A glutamate on a helix of acylphosphatase lay within the site addressed by this nanobody (VHH), next to a threonine and a tyrosine, with a second helix and several loops completing the surface. The target enzyme came from Leotiomyceta, and its sequence may represent only one domain. All structures were predicted, and every statement about binding reflects a computed assessment of those interfaces, not a measurement.

Target: MALTRVRFRVHGTVQGVSFRAFTQKRATEYGVTGWVQNSPDGRVSPPSSMDNIDQASDTEQVEGEIQGEPDLVQKLLKDVDKGPRHAHVVKLEKSDIETQEDEQSFEIRR

Starting nanobody: EVQLVESGGGLVQAGGSLRLSCVASGITLSSNTRAWYRQPPGNERDWVATINRGNENYADSVKGRFTVSRDNAKNTLYLQMNSLEPEDTATYYCWDVLNDIWGQGTLVTVSS

Folding the sequences together gives this model.
Amino acid sequence: MALTRVRFRVHGTVQGVSFRAFTQKRATEYGVTGWVQNSPDGRVSPPSSMDNIDQASDTEQVEGEIQGEPDLVQKLLKDVDKGPRHAHVVKLEKSDIETQEDEQSFEIRR
Amino acid sequence: EVQLVESGGGLVQAGGSLRLSCVASGITLSSNTRAWYRQPPGNERDWVATINRGNENYADSVKGRFTVSRDNAKNTLYLQMNSLEPEDTATYYCWDVLNDIWGQGTLVTVSS
Repeated sequence: MALTRVRFRVHGTVQGVSFRAFTQKRATEYGVTGWVQNSPDGRVSPPSSMDNIDQASDTEQVEGEIQGEPDLVQKLLKDVDKGPRHAHVVKLEKSDIETQEDEQSFEIRR
Repeated sequence: EVQLVESGGGLVQAGGSLRLSCVASGITLSSNTRAWYRQPPGNERDWVATINRGNENYADSVKGRFTVSRDNAKNTLYLQMNSLEPEDTATYYCWDVLNDIWGQGTLVTVSS
């Protein structure tokens, strides 16, 4: 089965809630590859109970790329759209992009 | 019909080794990602290892001790478990990620 690669961007209350760790864990369990990061120029807050709630939290962004068998990529995108506990996903944008050869892992970028 | 059958569990002393097998029928292992999970007594099912197209991923708790592998000719997934510890005691399951199908499990008991 041919691989597919998807670029994604998630909007909402998605930083400071372990979103990147959640995504990496699920990707690793599914055997898909790619990367995830907090979007550039957005603040990456330490985990804390309060600091992301009162800021433009629905404008936070997490982005990345996912590569794998099409059904596995969709399974991970469903998880990302739901988000981890304490996240609030407002919107998920995605587009198909060209696959990369020899990608071995799913990484958190900083 | 897709079925997964685990075998190879049993009682082993700490420091010992076991090799688990998962035989698939109704699907070809080479076309699907396969994973091992375990459920310790009284606990939730935990991810152990995944193999996809020759890439191997491991939970931190088993890295360096467990090895996942695959024999496509036998349509069989393996988990080689070395340096077993009592906390490795669990029912071990294989999982077909794409079809969301689990085997019945095989019990591994590691005694002190």

Residues were numbered sequentially along each chain, not by an antibody scheme. In the starting model, framework Tyr37 of the nanobody hydrogen-bonded to that glutamate, target Glu29, while framework Trp47 lay against target Thr28 and Glu29. Nanobody Thr33, Thr50, Asn52 and Asn57 formed hydrogen bonds with the target backbone from Thr28 to Gly31, and Arg53 made a salt bridge with target Glu69. In CDR3, Trp95, Val97 and Leu98 covered a patch formed by target Tyr30, Asp71, Leu72 and Lys75. Each variant was built on and compared with the best design so far, termed the template.

## Variant 1: S30A+N55L

S30A+N55L was predicted to strengthen binding and became the template. Nanobody position 30, in CDR1, had no stable contact with the target as either serine or alanine. In CDR2, Leu55 rested against target Gln104 as Asn55 had, while nanobody Asn52 lost its side-on contact with target Gly31. Leucine may have suited the methylene groups of the glutamine better than a polar amide did, but neither mutation was tested alone, so the gain could not be assigned to one of them.

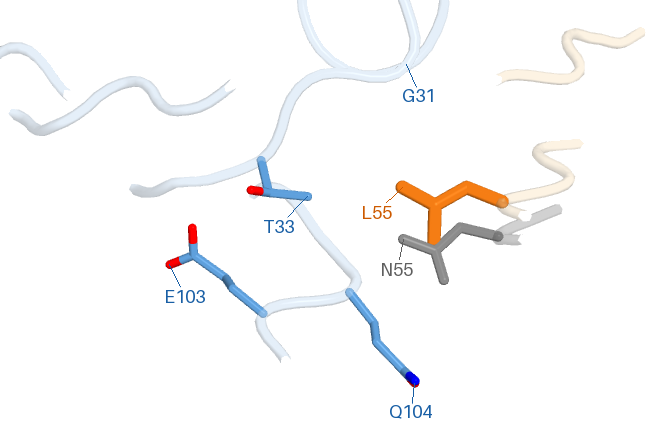
N55L is shown with target Gly31, Thr33, Glu103 and Gln104, with the old side chain in gray, the new one in orange and target residues in blue. These views use one predicted model apiece and draw its polar contacts as dashes; some don't hold up in repeat predictions, and the text doesn't count them.

## Variant 2: S31D

The calculation disfavored S31D, and the template was retained. Ser31 in CDR1 had only grazed target Leu72, and Asp31 made no lasting contact. So small a change in contacts explained little. One possibility was that an added negative charge was poorly suited to a target region bearing Glu69 and Asp71.

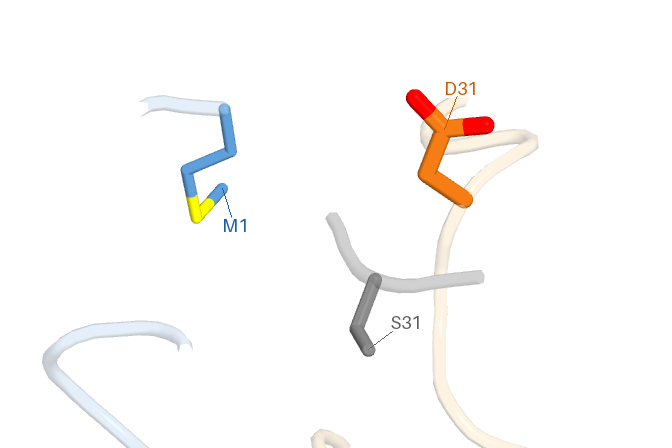
S31D is shown near target Met1, with the previous nanobody superimposed on the new pose.

## Variant 3: L98W

L98W came out behind in the prediction and was not kept. Leu98 in CDR3 had nestled against target Asp71 and Leu72. The tryptophan still met Asp71 but gave up Leu72, reaching target Met1 and Glu69 instead. The larger ring thus appeared to trade a well-matched contact between aliphatic side chains for more acidic surroundings.

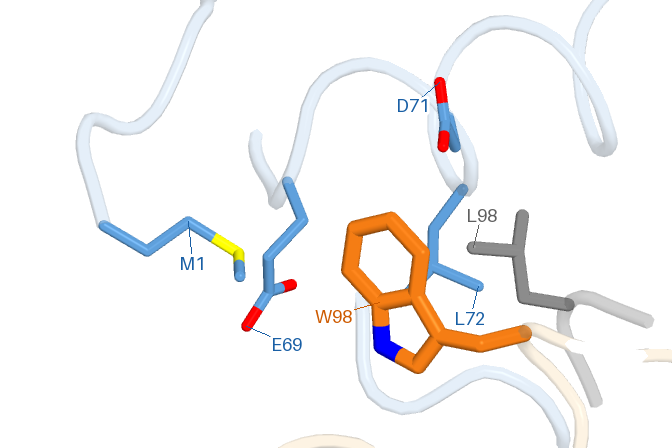
L98W is shown with target Met1, Glu69, Asp71 and Leu72.

## Variant 4: T33A

T33A was expected to enhance affinity and was carried forward. Although nanobody Thr33 in CDR1 had hydrogen-bonded to the backbone of target Tyr30 in the starting model, in the template it merely brushed Tyr30 and Leu72. Alanine did the same, so the contacts did not account for the gain. Removing a hydroxyl that no longer had a steady partner on the target may have lowered the cost of burying this position.

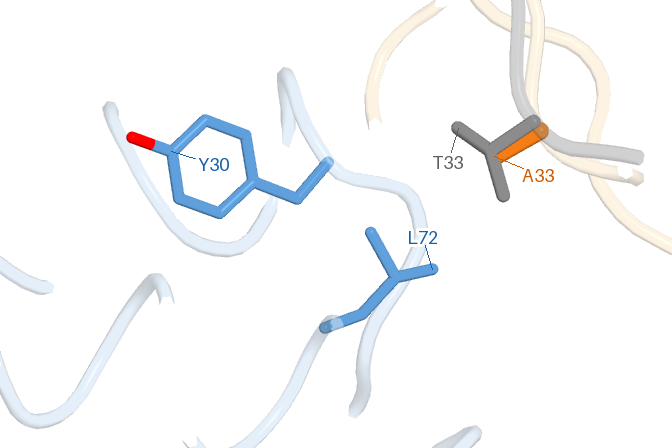
T33A is shown beside target Tyr30 and Leu72.

## Variant 5: L55R+N57S

L55R+N57S was strongly disfavored by the calculation, and the template stood. In the template, CDR2 Leu55 lay against target Gly31 and Gln104, while Asn57 contacted target Thr28 and hydrogen-bonded to its backbone. The variant could not be placed reliably on the target, so no new contacts could be described. A long, charged arginine might have fitted poorly in place of leucine, and serine might have been too short to reach Thr28, but their effects were not separated.

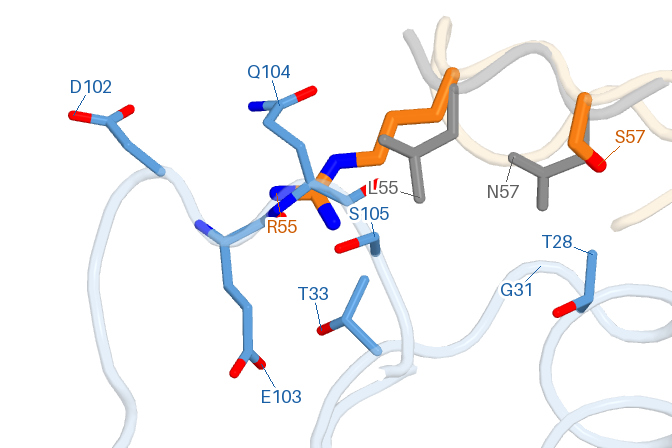
L55R+N57S is shown superimposed on the earlier design's pose, with target residues including Thr28, Gly31, Thr33 and Gln104.

## Variant 6: N57F

N57F was predicted to weaken binding and was set aside. Phenylalanine at this CDR2 position stayed against target Thr28 and extended to Gly31, but its ring could not reproduce the asparagine's hydrogen bond to the Thr28 backbone. On this template, the added nonpolar contact apparently did not fully repay that loss.

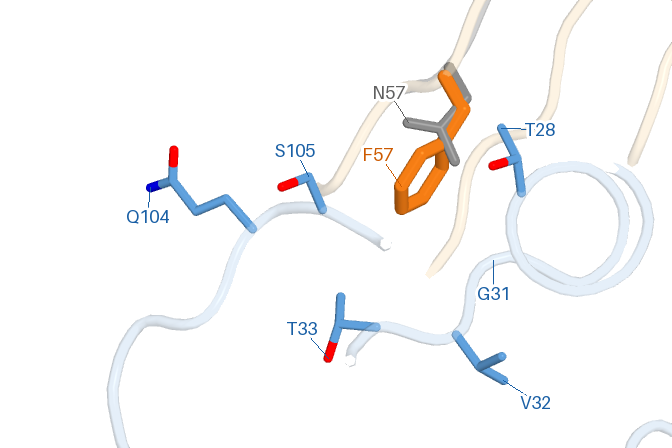
N57F is shown with target residues including Thr28, Gly31, Val32 and Thr33.

## Variant 7: T50V+L98I

T50V+L98I fell far behind in the prediction and was discarded. Thr50 in CDR2 had both touched target Glu29 and hydrogen-bonded to its backbone. Valine, which is similar in shape but has a methyl in place of the hydroxyl, contacted Glu29 and Gly31 without that bond. In CDR3, Ile98 kept the leucine's partners, target Asp71 and Leu72. A backbone polar group left unsatisfied was the more evident explanation, although a cost from the different branching of isoleucine could not be excluded.

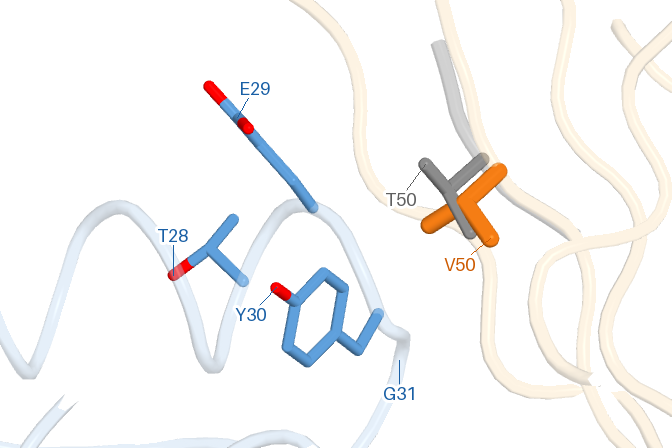
T50V is shown with target Thr28, Glu29, Tyr30 and Gly31.

## Variant 8: R34M

The calculation favored R34M, which became the new template. Neither arginine nor methionine at this CDR1 position engaged the target steadily, so the contacts offered no explanation. In nanobodies this residue commonly points into the domain core and is often methionine. An uncharged side chain may therefore have supported the binding loops better from within.

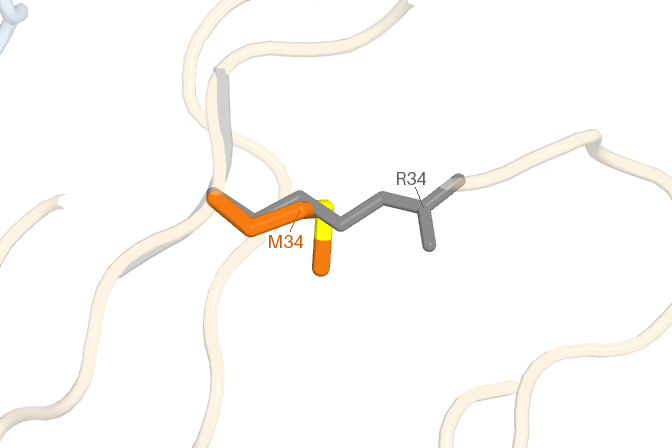
R34M is shown, with no target residue close enough to be drawn.

## Variant 9: N57F

Repeated on the template containing Met34, N57F came out about level in the prediction and was not adopted. As before, the hydrogen bond to the backbone of target Thr28 gave way to ring contacts with Thr28 and Gly31. The same exchange had been unfavorable in variant 6, and the contacts did not explain the difference. Together, the results suggested that this bond could be partly offset by nonpolar contact, though with no net benefit.

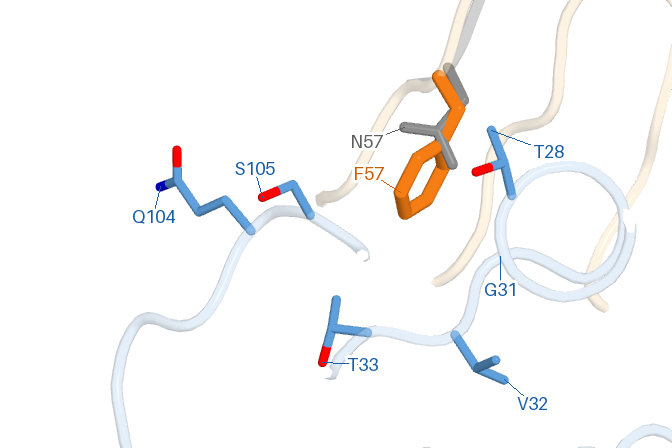
N57F is shown in the Met34 background, with target residues including Thr28, Gly31 and Gln104.

## Variant 10: L29I

L29I left the expected affinity essentially unchanged, and leucine was retained. Nanobody position 29, in CDR1, had no persistent target contact with either side chain. An exchange of hydrophobic isomers away from the interface plausibly mattered little.

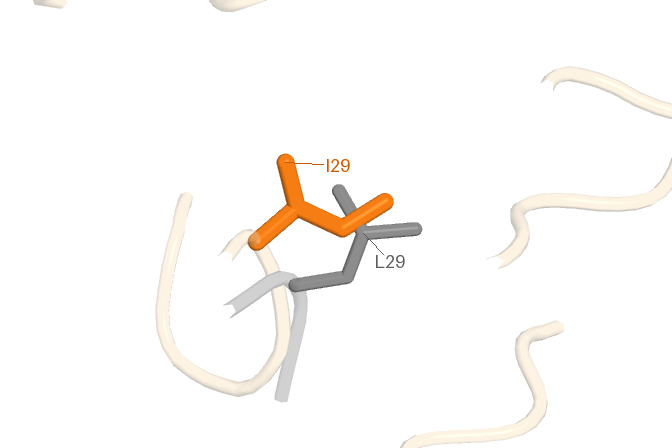
L29I is shown, with no target residue within drawing range.

## Variant 11: N52E+L55Y

N52E+L55Y was predicted to weaken binding greatly and was dropped. In the template, CDR2 Asn52 hydrogen-bonded to both the backbone of target Gly31 and target Glu69, and Leu55 leaned on target Gln104. No dependable binding arrangement emerged for the variant. Glutamate lacks the donor group of asparagine and would have brought a like charge close to Glu69, making repulsion a reasonable inference. The bulk of Tyr55 may also have contributed.

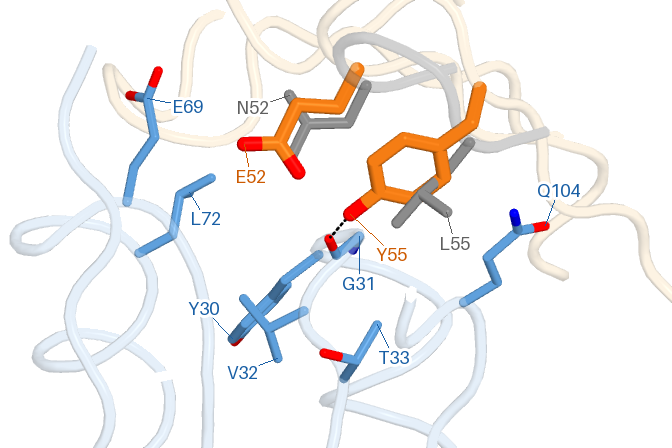
N52E+L55Y is shown with target residues including Gly31, Glu69 and Gln104.

## Variant 12: S31N

The calculation was indifferent to S31N, so the template did not change. Nanobody Ser31 had no steady partner in this template, and Asn31 made only glancing contact with target Glu69. Tolerance of the neutral amide was consistent with charge, more than size, having counted against aspartate here, although the two were tested on different templates.

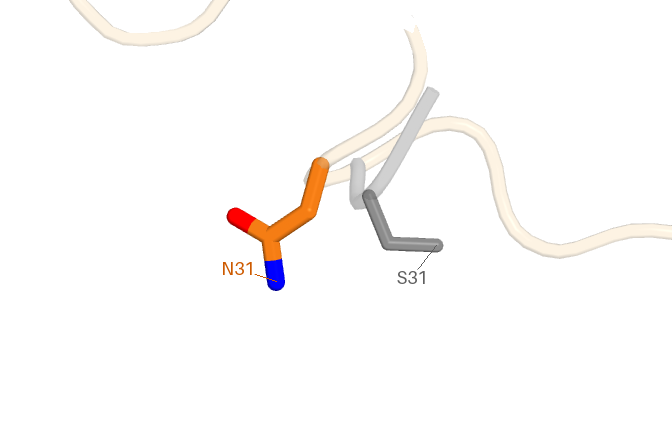
S31N is shown, with no target residue near enough to appear.

## Variant 13: N32K

N32K made no appreciable difference to predicted binding and was not carried forward. Neither residue at this CDR1 position held a contact with the target. Although the site included acidic residues, the lysine found no partner among them, suggesting that positive charge was of little use without suitable placement.

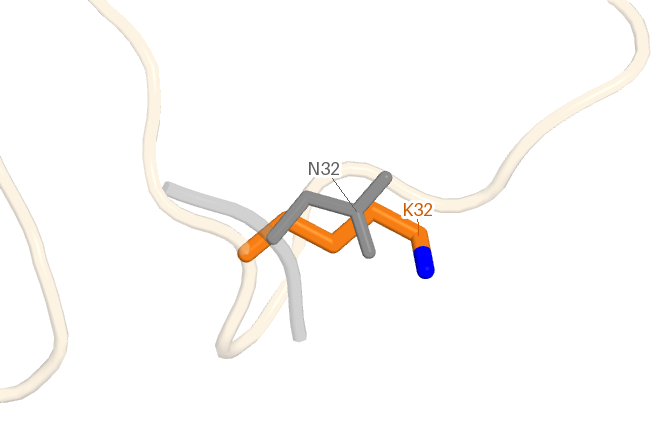
N32K is shown, with no target residue close enough for inclusion.

## Variant 14: L55H

L55H was expected to reduce affinity, and Leu55 was kept. Whereas the CDR2 leucine had sat firmly against target Gln104, histidine scarcely reached it. The flat, more polar imidazole probably matched this surface less well than a branched aliphatic group. This single mutation supported a preference for leucine, without establishing how much it had contributed in variant 1.

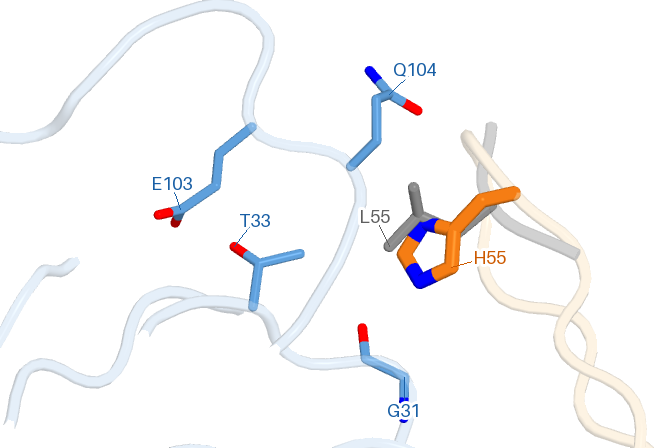
L55H is shown with target Gly31, Thr33, Glu103 and Gln104.

## Variant 15: N52S

N52S was disfavored by the calculation and was not retained. The shorter CDR2 side chain preserved the hydrogen bond to the backbone of target Gly31 but lost the one to target Glu69. The surrounding interface also shifted. Nanobody Ala33 and Leu55 gained contacts with target Leu72 and Gly31, respectively, and Arg53 hydrogen-bonded to the backbone of target Met1. Meanwhile, Arg53 parted from target Leu3 and Trp95 from target Lys75. Asparagine thus appeared valuable for spanning both of its partners, which may also have helped to seat the rest of the nanobody.

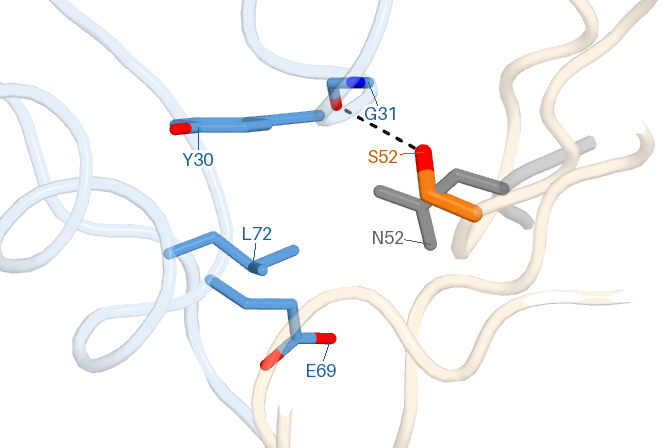
N52S is shown with target Tyr30, Gly31, Glu69 and Leu72.

## Variant 16: N52T+L55G

N52T+L55G came out far behind in the prediction, leaving the template in place. Thr52 formed neither of the asparagine's hydrogen bonds and only skimmed target Tyr30, Gly31, Glu69 and Leu72. Gly55, lacking a side chain, lost the contact with target Gln104. Nanobody Ala33 moved against target Leu72, and Arg53 gained a contact with target Met1 and a hydrogen bond from its own backbone to Glu69. However, Arg53 no longer lay against target Leu3, nor Asn57 against target Thr28. CDR2 seemed to have lost polar and nonpolar anchoring together, and the share due to each mutation remained unresolved.

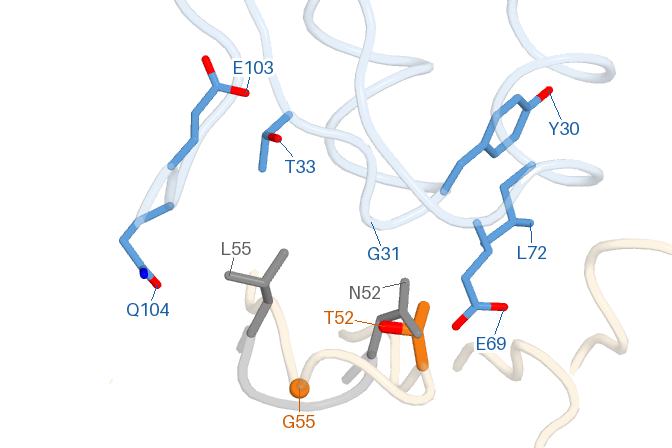
N52T+L55G is shown with target residues including Tyr30, Gly31, Glu69, Leu72 and Gln104.

## Final design and preferences of the site

The best design was variant 8, which carried S30A+T33A+R34M+N55L. It came out far ahead of the starting nanobody in the prediction, and its interface was modelled with confidence.

Final nanobody: EVQLVESGGGLVQAGGSLRLSCVASGITLASNAMAWYRQPPGNERDWVATINRGLENYADSVKGRFTVSRDNAKNTLYLQMNSLEPEDTATYYCWDVLNDIWGQGTLVTVSS

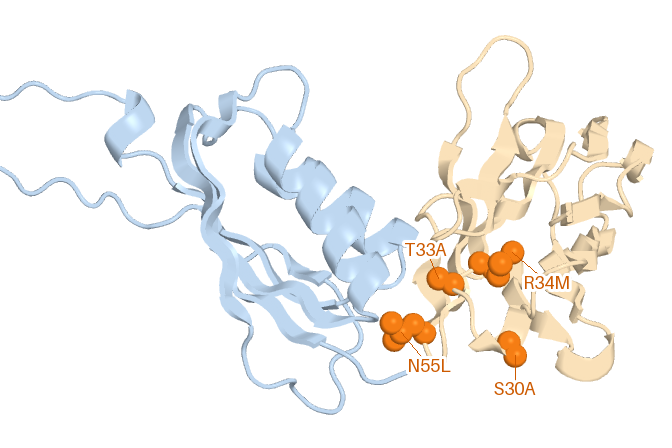
The whole final complex is shown with the target in pale blue, the nanobody in pale orange and the side chains that differ from the start as orange spheres.

The predictions favored a CDR2 that supplied well-placed hydrogen bonds to the target's exposed backbone. Asn52, linking target Gly31 and Glu69, had the clearest support, since even serine was disfavored. The hydroxyl of Thr50 against target Glu29 also seemed important, although it was removed only in a double mutant. Asn57 against target Thr28 was less strictly required, but phenylalanine offered no advantage.

Around this polar center, the predictions favored medium-sized aliphatic residues, with Leu55 against target Gln104 and Leu98 against target Asp71 and Leu72. The other interface positions were never varied, so their roles rested on the models alone: Tyr37 as a donor to target Glu29, Trp47 as aromatic cover for Thr28 and Glu29, Arg53 as a positive partner for Glu69, and Trp95 and Val97 as hydrophobic cover for the patch of Tyr30, Leu72 and Lys75.

In CDR1, the predictions favored a small Ala33 and an uncharged Met34 despite little or no target contact, while L29I, S31N and N32K were neutral. They argued against tryptophan at nanobody position 98, histidine at 55 and aspartate at 31, and more tentatively against glutamate at 52 or paired CDR2 mutations that removed a hydrogen bond along with Leu55.